A tryptophan, with its broad double ring, is the landmark of this site on TsaB, a tRNA threonylcarbamoyladenosine biosynthesis protein from Acinetobacter. It belongs to a mostly helical surface, which a 78-residue minibinder faces with its third and fourth helices.

Target sequence: MKLLALESANEQCSVSLINDSQELYFQLDERAKAQTQTILPLTEQALLQTATQLADLTAIAFSRGPGSFSGVRINAAVTQALAWSQDLPVIPVSSLQALAQAAYRLTGLQQVTAVLDARMQEVYIANFCMDDHGIMQAIDEEKLLNYEQATAYCKYKPVGSGSELIKPEHIDSSNISTQISSVIKIQATAQDIAMIARMRAVQQDWVAAEHALPVYLRDDAWKKIPEQGKSN

Starting binder: MRFEDLLDELKNSDNKLPVLEKIEKKVEEDGGSSSFKGIDLRTLQNIIVVLVDLFNSDDEAIREIVKRAFREAFRLLR

Computed backbone of the complex, before any changes:
Amino acid sequence: MKLLALESANEQCSVSLINDSQELYFQLDERAKAQTQTILPLTEQALLQTATQLADLTAIAFSRGPGSFSGVRINAAVTQALAWSQDLPVIPVSSLQALAQAAYRLTGLQQVTAVLDARMQEVYIANFCMDDHGIMQAIDEEKLLNYEQATAYCKYKPVGSGSELIKPEHIDSSNISTQISSVIKIQATAQDIAMIARMRAVQQDWVAAEHALPVYLRDDAWKKIPEQGKSN
Amino acid sequence: MRFEDLLDELKNSDNKLPVLEKIEKKVEEDGGSSSFKGIDLRTLQNIIVVLVDLFNSDDEAIREIVKRAFREAFRLLR
């Protein structure tokens, strides 16, 4: 079972190719924050270096948001085009779930609150606990909240780009105060998307390529802005 | 003619099909020259971003042209 995973929703661009539980390829482009257009070069490298054709893939997974508007849109668009060309199914993965999975991979924490800076004094937030298969699962809804609301919503150790923007009183951070910068700098990569997607692919929990749409927690707000201007 | 010019024409056209036919033909013609179909990968990403909005069109002819364009653009990865 070969899976291609694409991440460009939040600050960085990465690609992972796995065969079952084995990582065949992983590349992270840390420059992607300034160059949102490197996902196709990385995808080409993944396929060439592993001697894999698109038709050999079982599915394509991607980070569907929430995240930066352009990053989420590009990630979804590239995933749709690749999948359409080969009639492949797609596995949309929450950016918050991928962040929680990255926190487990990097720190061993099995309970985290994933928090992304959403700009405009708001954050994307959800609370996660590890399941019996080693996958971080949301225990509540993904929300766009202001800092005060998000502080009240936070149940576990906050991780991610928004973690310093909230100040939960009831979470003991004394054991990790010396590592606070490493916890703040946790970002999801295509490795984390691939891990989540592998478990979903076993259950055939996927969608057709035309349904591989991004999730914007501000979608209704964007549709109300007359200068939105991207549809033709 | 460049892809950027065709994509601008597509955005400004009420009838999308003639412009999409030009885009598909150019993808096919450029596909024999070099590494990734002979199209610069960053240019290809821009084409993808513009064309995927048309995949859900009610017009089957539009959907089929877009799908053929993607199959041709990714021919060397198949």

Every structure and binding outcome here comes from computation, and none from experiment.

That tryptophan is target Trp84, and binder Phe55 and Phe70 start out against it. Binder Ile48 and Val52 cover target Ala77 and Ala81, while salt bridges join binder Asp53 to target Arg73 and binder Lys67 to target Asp87. Each step makes substitutions in the baseline, meaning the best binder so far.

What does Val66→Phe, in the binder's helix 4, do?

Result: The modelled interaction gets much weaker, and the starting design stays the baseline. Valine only grazes target Trp84, whereas phenylalanine rests against it. Contacts shift elsewhere too: helix 3 gains some, but binder Leu77 loses its backbone hydrogen bond to target Leu54, and binder Arg78 leaves target Gln86. The larger ring may be nudging helix 4 out of position.

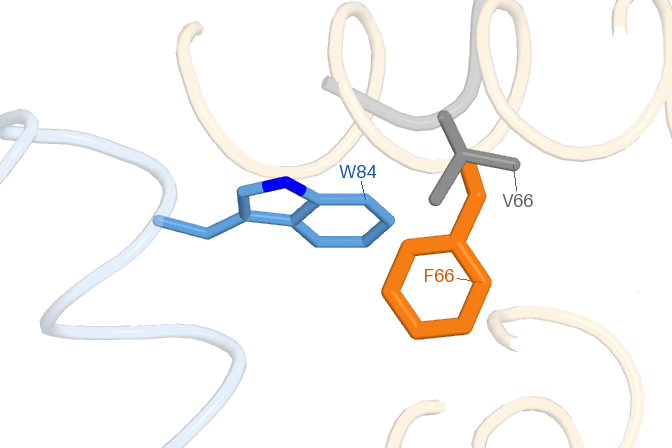
Val66→Phe beside target Trp84, with the old side chain in gray, the new one in orange and the target in blue. These views use one predicted model apiece and draw its polar contacts as dashes; only those that persist from model to model count as bonds in the text.

How does the binder fare with Arg42→Gln in helix 3 and Phe74→Trp in helix 4?

Result: By the model, it is far less likely to bind, so neither is kept. Position 42 only brushes target Gln37 either way. Tryptophan keeps phenylalanine's contacts with target Ala81 and Leu82, reaches Leu54, and hydrogen bonds to Ser85 and the Ala81 backbone. However, binder Leu77 loses target Leu47 and its backbone bond to Leu54. Crowding is plausible, though the pairing prevents firm blame.

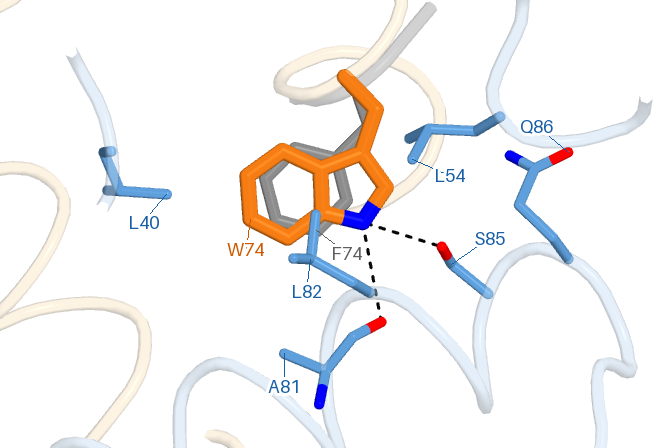
Phe74→Trp among target Leu54, Ala81, Leu82 and Ser85.

What follows from Asp53→Leu in helix 3?

Result: A much weaker modelled interaction, so aspartate stays. Its salt bridge to target Arg73 disappears, and leucine finds no lasting partner. The two side chains are similar in shape, which suggests that the negative charge is what matters here.

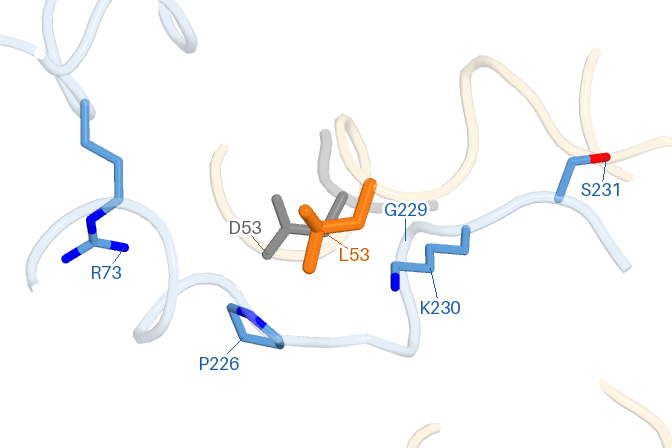
Asp53→Leu with target Arg73 and Lys230.

What happens when Arg42→Asn in helix 3 accompanies Lys67→Tyr in helix 4?

Result: The model makes binding far less likely, and the pair is dropped. Asparagine, like arginine, hardly reaches target Gln37. Tyrosine leans on target Trp84 and replaces the salt bridge to target Asp87 with a hydrogen bond. A neutral hydroxyl is probably a poorer partner for that carboxylate, although this step cannot separate the substitutions.

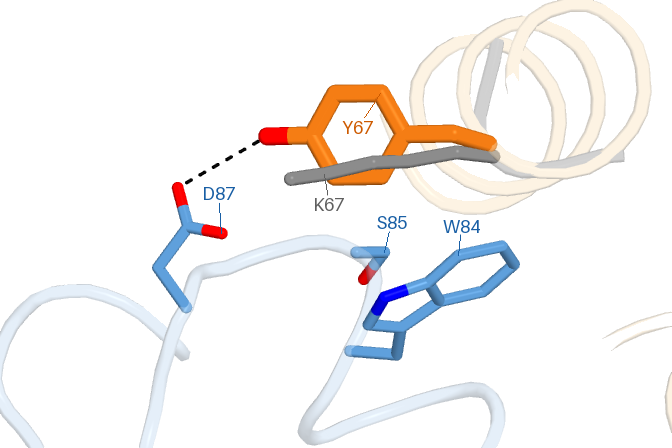
Lys67→Tyr near target Trp84, Ser85 and Asp87.

How about Val52→Tyr in helix 3, with Arg78→His at the binder's tail?

Result: The modelled interaction gets weaker, and the baseline stands. Valine covers target Ala77 and Ala81; tyrosine leaves Ala81 and spreads over Arg73, Ala76, Ala77 and Gln80. At the tail, histidine meets target Leu48 but gives up Gln86 and a backbone hydrogen bond to Gln53. Either rearrangement could account for the loss.

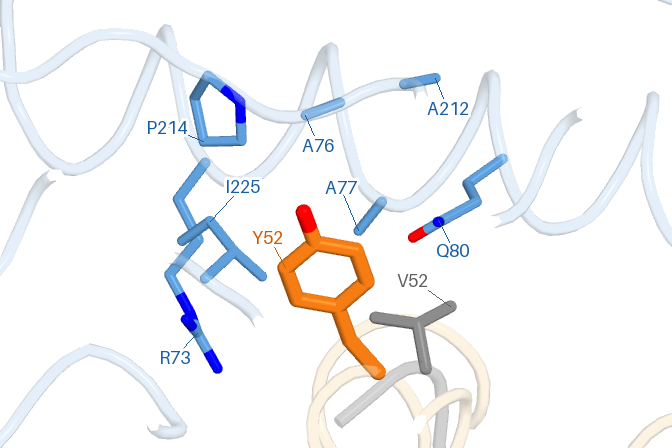
Val52→Tyr with target Arg73, Ala76, Ala77 and Gln80.

What does Lys67→Ala, in helix 4, do on its own?

Result: The design is much less likely to bind, by the model, so lysine remains. Alanine touches target Trp84 but cannot form the salt bridge to Asp87, and binder Arg71 loses its hydrogen bond to the target Ser85 backbone. Taken with the tyrosine variant, this points to a need for positive charge at position 67.

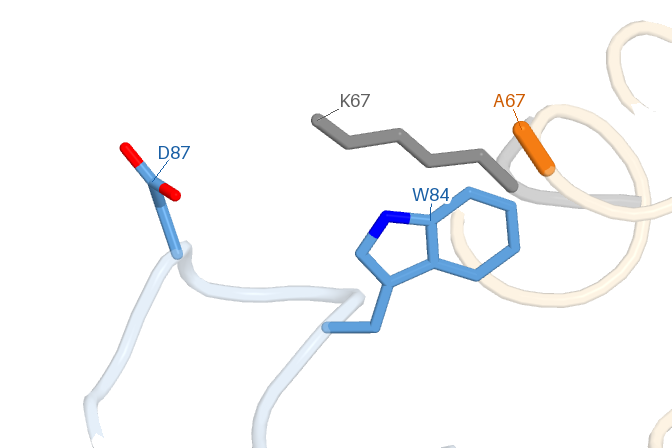
Lys67→Ala beside target Trp84 and Asp87.

Where do Ile48→Leu and Asp53→Glu, both in helix 3, lead?

Result: To a far weaker modelled interaction, and both are discarded. Leucine keeps target Ala81 but trades Ala77 for Val78, while glutamate preserves the salt bridge to target Arg73. Binder Phe36 also loses target Glu44. Since the chemistry hardly changes, branching or reach may be responsible, but the contacts do not clearly explain so large a drop.

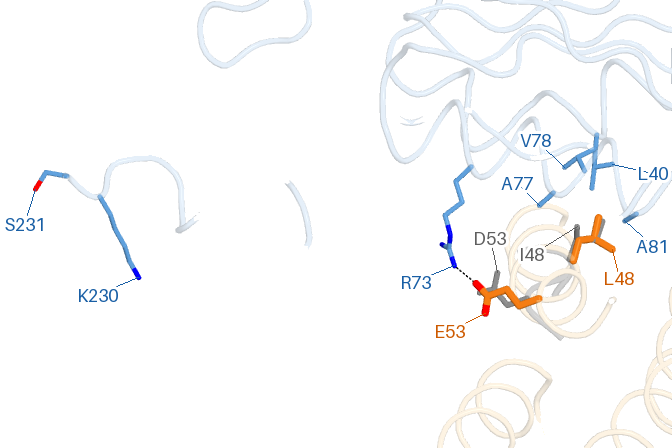
Ile48→Leu and Asp53→Glu with target Arg73, Ala77, Val78 and Ala81.

What comes of Leu44→Asn in helix 3 plus Leu77→Ile in helix 4?

Result: Binding becomes less likely, by the model, and both leucines stay. Binder Leu44 lies against target Leu40, and binder Leu77 against target Glu44, Leu47 and Leu54, but neither replacement holds a steady contact. Polar asparagine is presumably a poor match for a hydrophobic neighbour, and isoleucine, which branches close to the backbone, may put its bulk in an unhelpful place.

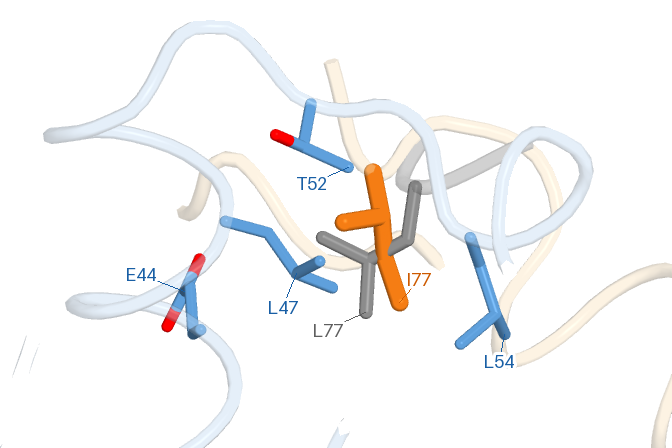
Leu77→Ile with target Glu44, Leu47 and Leu54.

What is the effect of Leu41→His in helix 3?

Result: The modelled interaction gets stronger, and this design becomes the baseline. Leucine touches target Pro41; histidine keeps that contact, adds Leu40 and hydrogen bonds to Glu44. Binder Ile48 also picks up target Val78. A ring with polar nitrogens seems well suited to a spot where hydrophobic surface meets an acidic side chain.

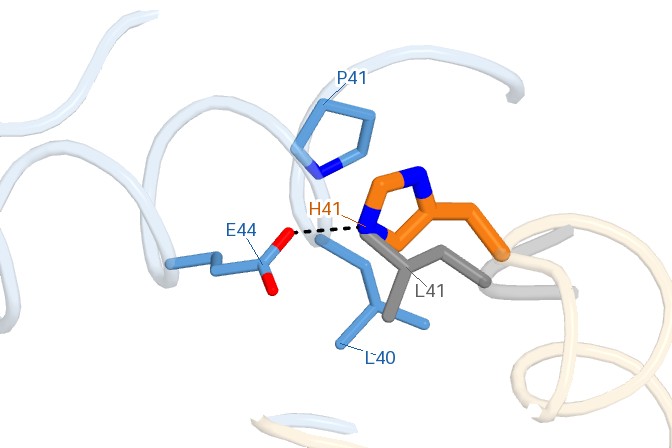
Leu41→His with target Leu40, Pro41 and Glu44.

How does this baseline respond to Phe70→Glu in helix 4?

Result: It becomes far less likely to bind, by the model, so phenylalanine is retained. The ring spans target Ala81 and Trp84, whereas glutamate keeps only Ala81, and binder Arg63 loses Trp84 as well. The likely cost is lost aromatic packing, together with a charge placed on a nonpolar surface.

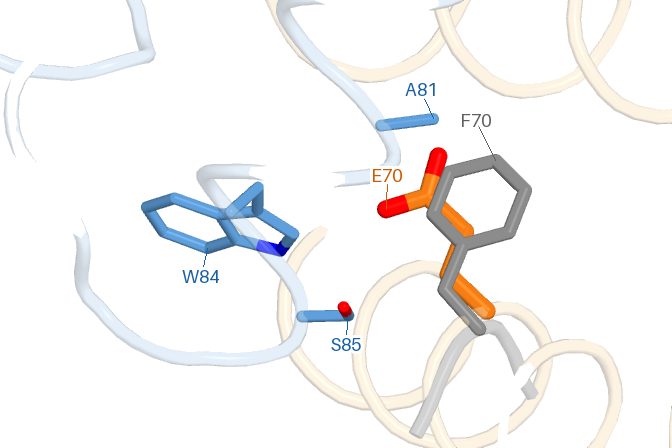
Phe70→Glu near target Ala81, Trp84 and Ser85.

What do Phe55→Met in helix 3 and Leu77→Phe in helix 4 do together?

Result: The design is more likely to bind, by the model, and both join His41 in the baseline. Flexible methionine keeps the contacts with target Gln80, Trp84 and Glu210 and adds Ala209. At position 77, leucine by now touches target Leu47 and Leu54; phenylalanine extends this to Leu40, Thr43, Glu44 and Leu82, though the backbone bond to Leu54 goes. Fuller packing of this leucine-rich patch may explain the gain, but neither substitution is tested alone.

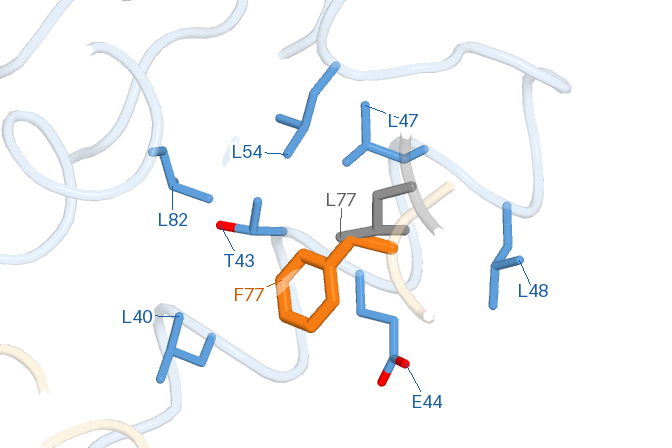
Leu77→Phe among target Leu40, Thr43, Glu44, Leu47, Leu54 and Leu82.

What if helix 3 takes His41→Lys and Gln45→Arg?

Result: The modelled interaction weakens sharply, and neither carries forward. Lysine touches target Gln37, abandoning histidine's contacts with Leu40, Pro41 and Glu44. Arginine keeps glutamine's contact with target Ile74, adds Gln37 and hydrogen bonds to Thr36. Losing histidine's fit is a reasonable explanation, though arginine may contribute.

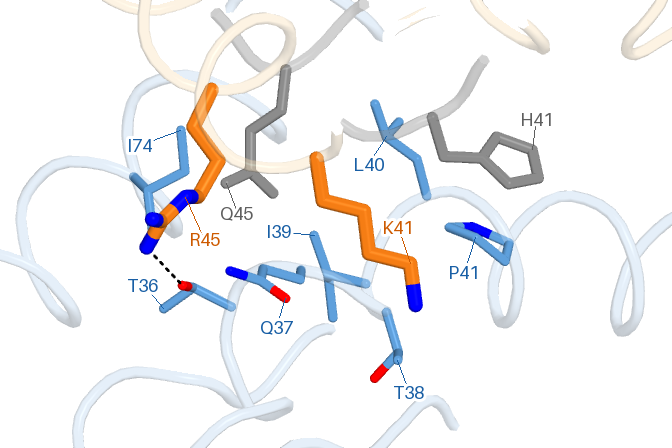
His41→Lys and Gln45→Arg with target Thr36, Gln37, Leu40, Pro41 and Ile74.

How do Arg2→Thr, in the binder's opening loop, and Gln45→Leu in helix 3 compare with the baseline?

Result: Binding is about as likely as before, by the model, so the baseline is unchanged. Position 2 has no steady target contact in either form. Position 45 exchanges target Ile74 for Thr36 and Leu40, while binder Arg71 stops packing against target Ser85. The gains and losses may simply cancel.

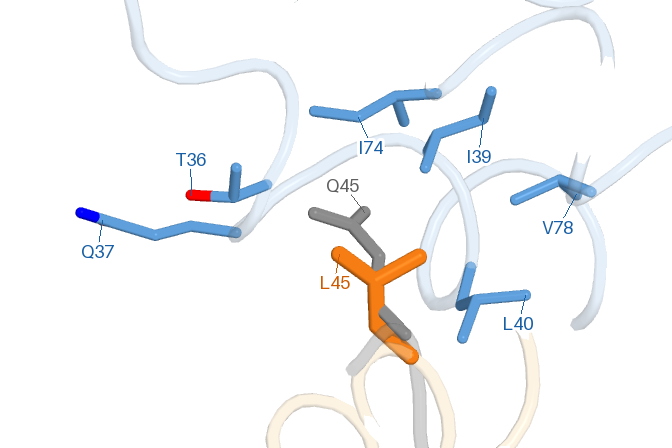
Gln45→Leu with target Thr36, Leu40 and Ile74.

What does Val49→Met do in helix 3?

Result: The modelled interaction holds roughly level, and valine stays. Methionine settles against target Arg73, Ile74 and Ala77, which valine only skims, but binder Gln45 loses target Ile74. One side chain appears to take over surface from its neighbour.

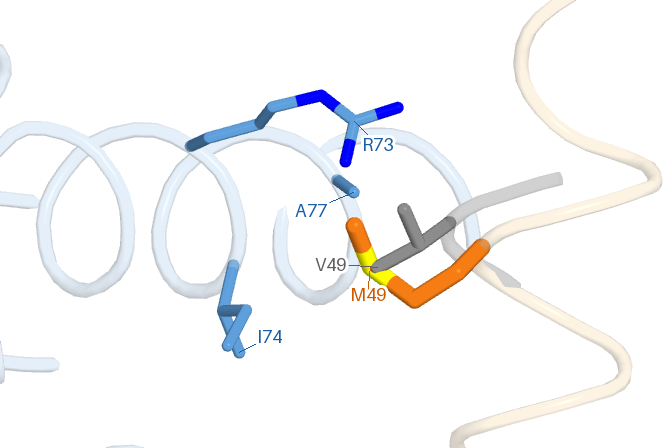
Val49→Met beside target Arg73, Ile74 and Ala77.

And if Gln45→Leu is paired with Ser13→Thr, in a binder loop?

Result: Predicted binding is essentially unchanged, and the pair is not adopted. Neither residue at position 13 engages the target. Leucine again swaps target Ile74 for Thr36 and Leu40, and binder Arg71 again loses its packing with target Ser85. The repeat suggests that position 45 tolerates either glutamine or leucine.

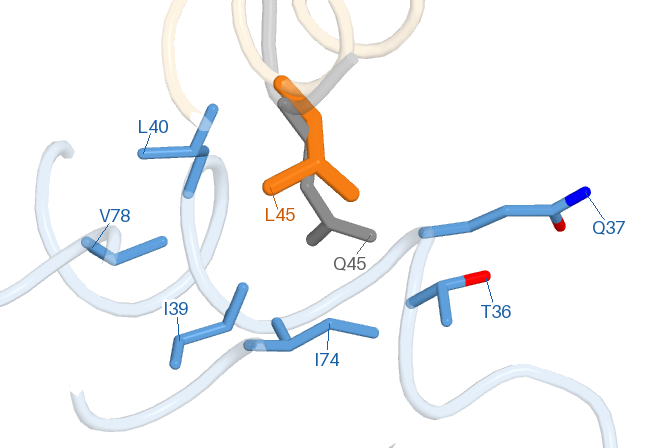
Gln45→Leu near target Thr36, Gln37, Leu40 and Ile74.

What about Asp8→Glu in helix 1 with Asn46→Asp in helix 3?

Result: The model sees little difference in the likelihood of binding, and the baseline remains. Neither position holds a target contact before or after, which probably explains why the extra length and the new charge go unnoticed.

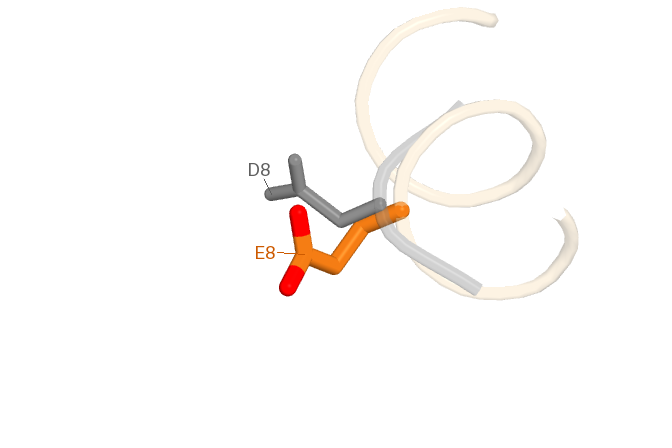
Asp8→Glu, with no target residue close enough to be drawn.

How does Leu10→Phe in helix 1 turn out?

Result: The modelled interaction is about equally strong, so leucine is kept. Neither side chain makes lasting contact with the target. Elsewhere, binder Val52 gains target Ala81 while binder Ile48 loses target Val78, apparently an even exchange.

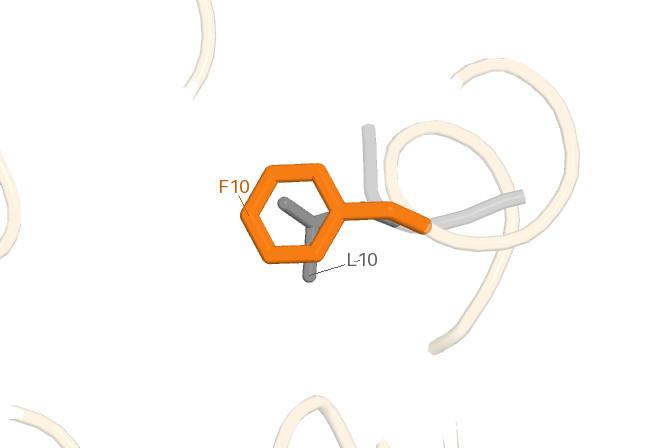
Leu10→Phe, with no target residue within drawing distance.

What happens with Met55→Gln in helix 3 and Phe77→Val in helix 4?

Result: The design is less likely to bind, by the model, and both are set aside. Glutamine hydrogen bonds to target Gln80 and keeps Trp84 and Glu210, but loses Ala209. Valine loses hold of the whole patch that phenylalanine covers, although binder Leu76 picks up target Leu47. This echoes isoleucine at position 77 and suggests that branching near the backbone fits poorly there, though both variants come with a second substitution.

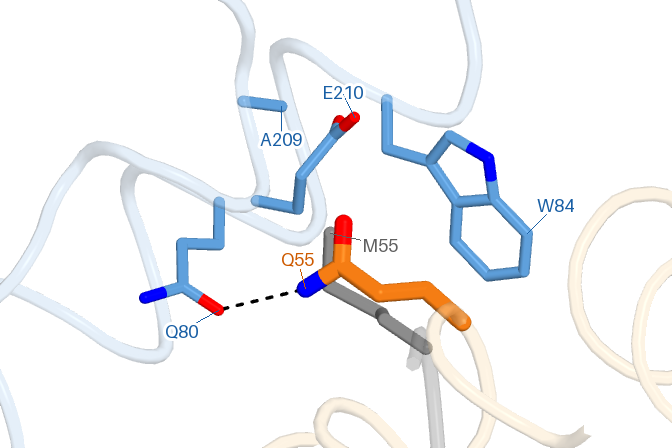
Met55→Gln with target Gln80, Trp84, Ala209 and Glu210.

The best design overall carries Leu41→His, Phe55→Met and Leu77→Phe. By the model, it is far more likely to bind than the starting design, and its interface is predicted with confidence.

Final binder: MRFEDLLDELKNSDNKLPVLEKIEKKVEEDGGSSSFKGIDHRTLQNIIVVLVDLMNSDDEAIREIVKRAFREAFRLFR

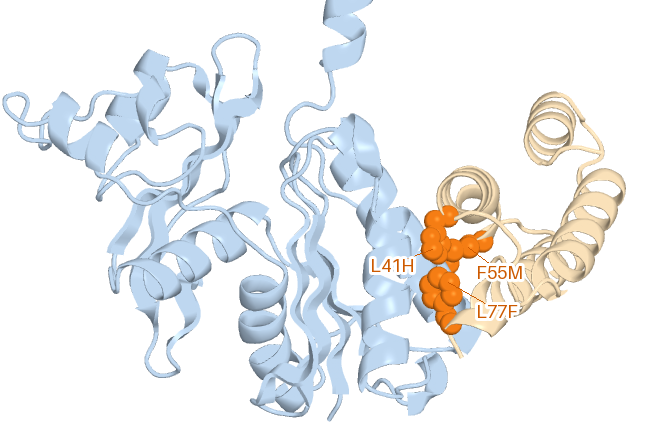
The whole final complex, with the target in pale blue, the binder in pale orange and the side chains changed by Leu41→His, Phe55→Met and Leu77→Phe as orange spheres.

For this target, the predictions favor a closely fitted hydrophobic face on the binder's helices 3 and 4. Binder Leu44, Ile48 and Val52 supply aliphatic side chains for the surface around target Leu40, Ala77 and Ala81. Binder Phe70 supplies a ring beside target Trp84, and binder Phe74 another over target Ala81 and Leu82. Methionine at 55 and phenylalanine at 77 are favored as a pair, reaching target Ala209 and the leucine-rich patch respectively.

Around that face, the predictions favor specific polar partners: aspartate at 53 for target Arg73, lysine at 67 for target Asp87, and histidine at 41 for target Glu44. There is some freedom at binder positions 45 and 49, and the substitutions tried away from the interface make little difference.

The predictions argue against removing either salt bridge, putting an acid at 70 or enlarging 66 to phenylalanine. Less certainly, because the evidence comes from pairs, they disfavor tyrosine at 52, tryptophan at 74, asparagine at 44, and valine or isoleucine at 77. A larger side chain often gains contacts here with no gain in predicted binding, so judge each one by what its neighbours lose as well.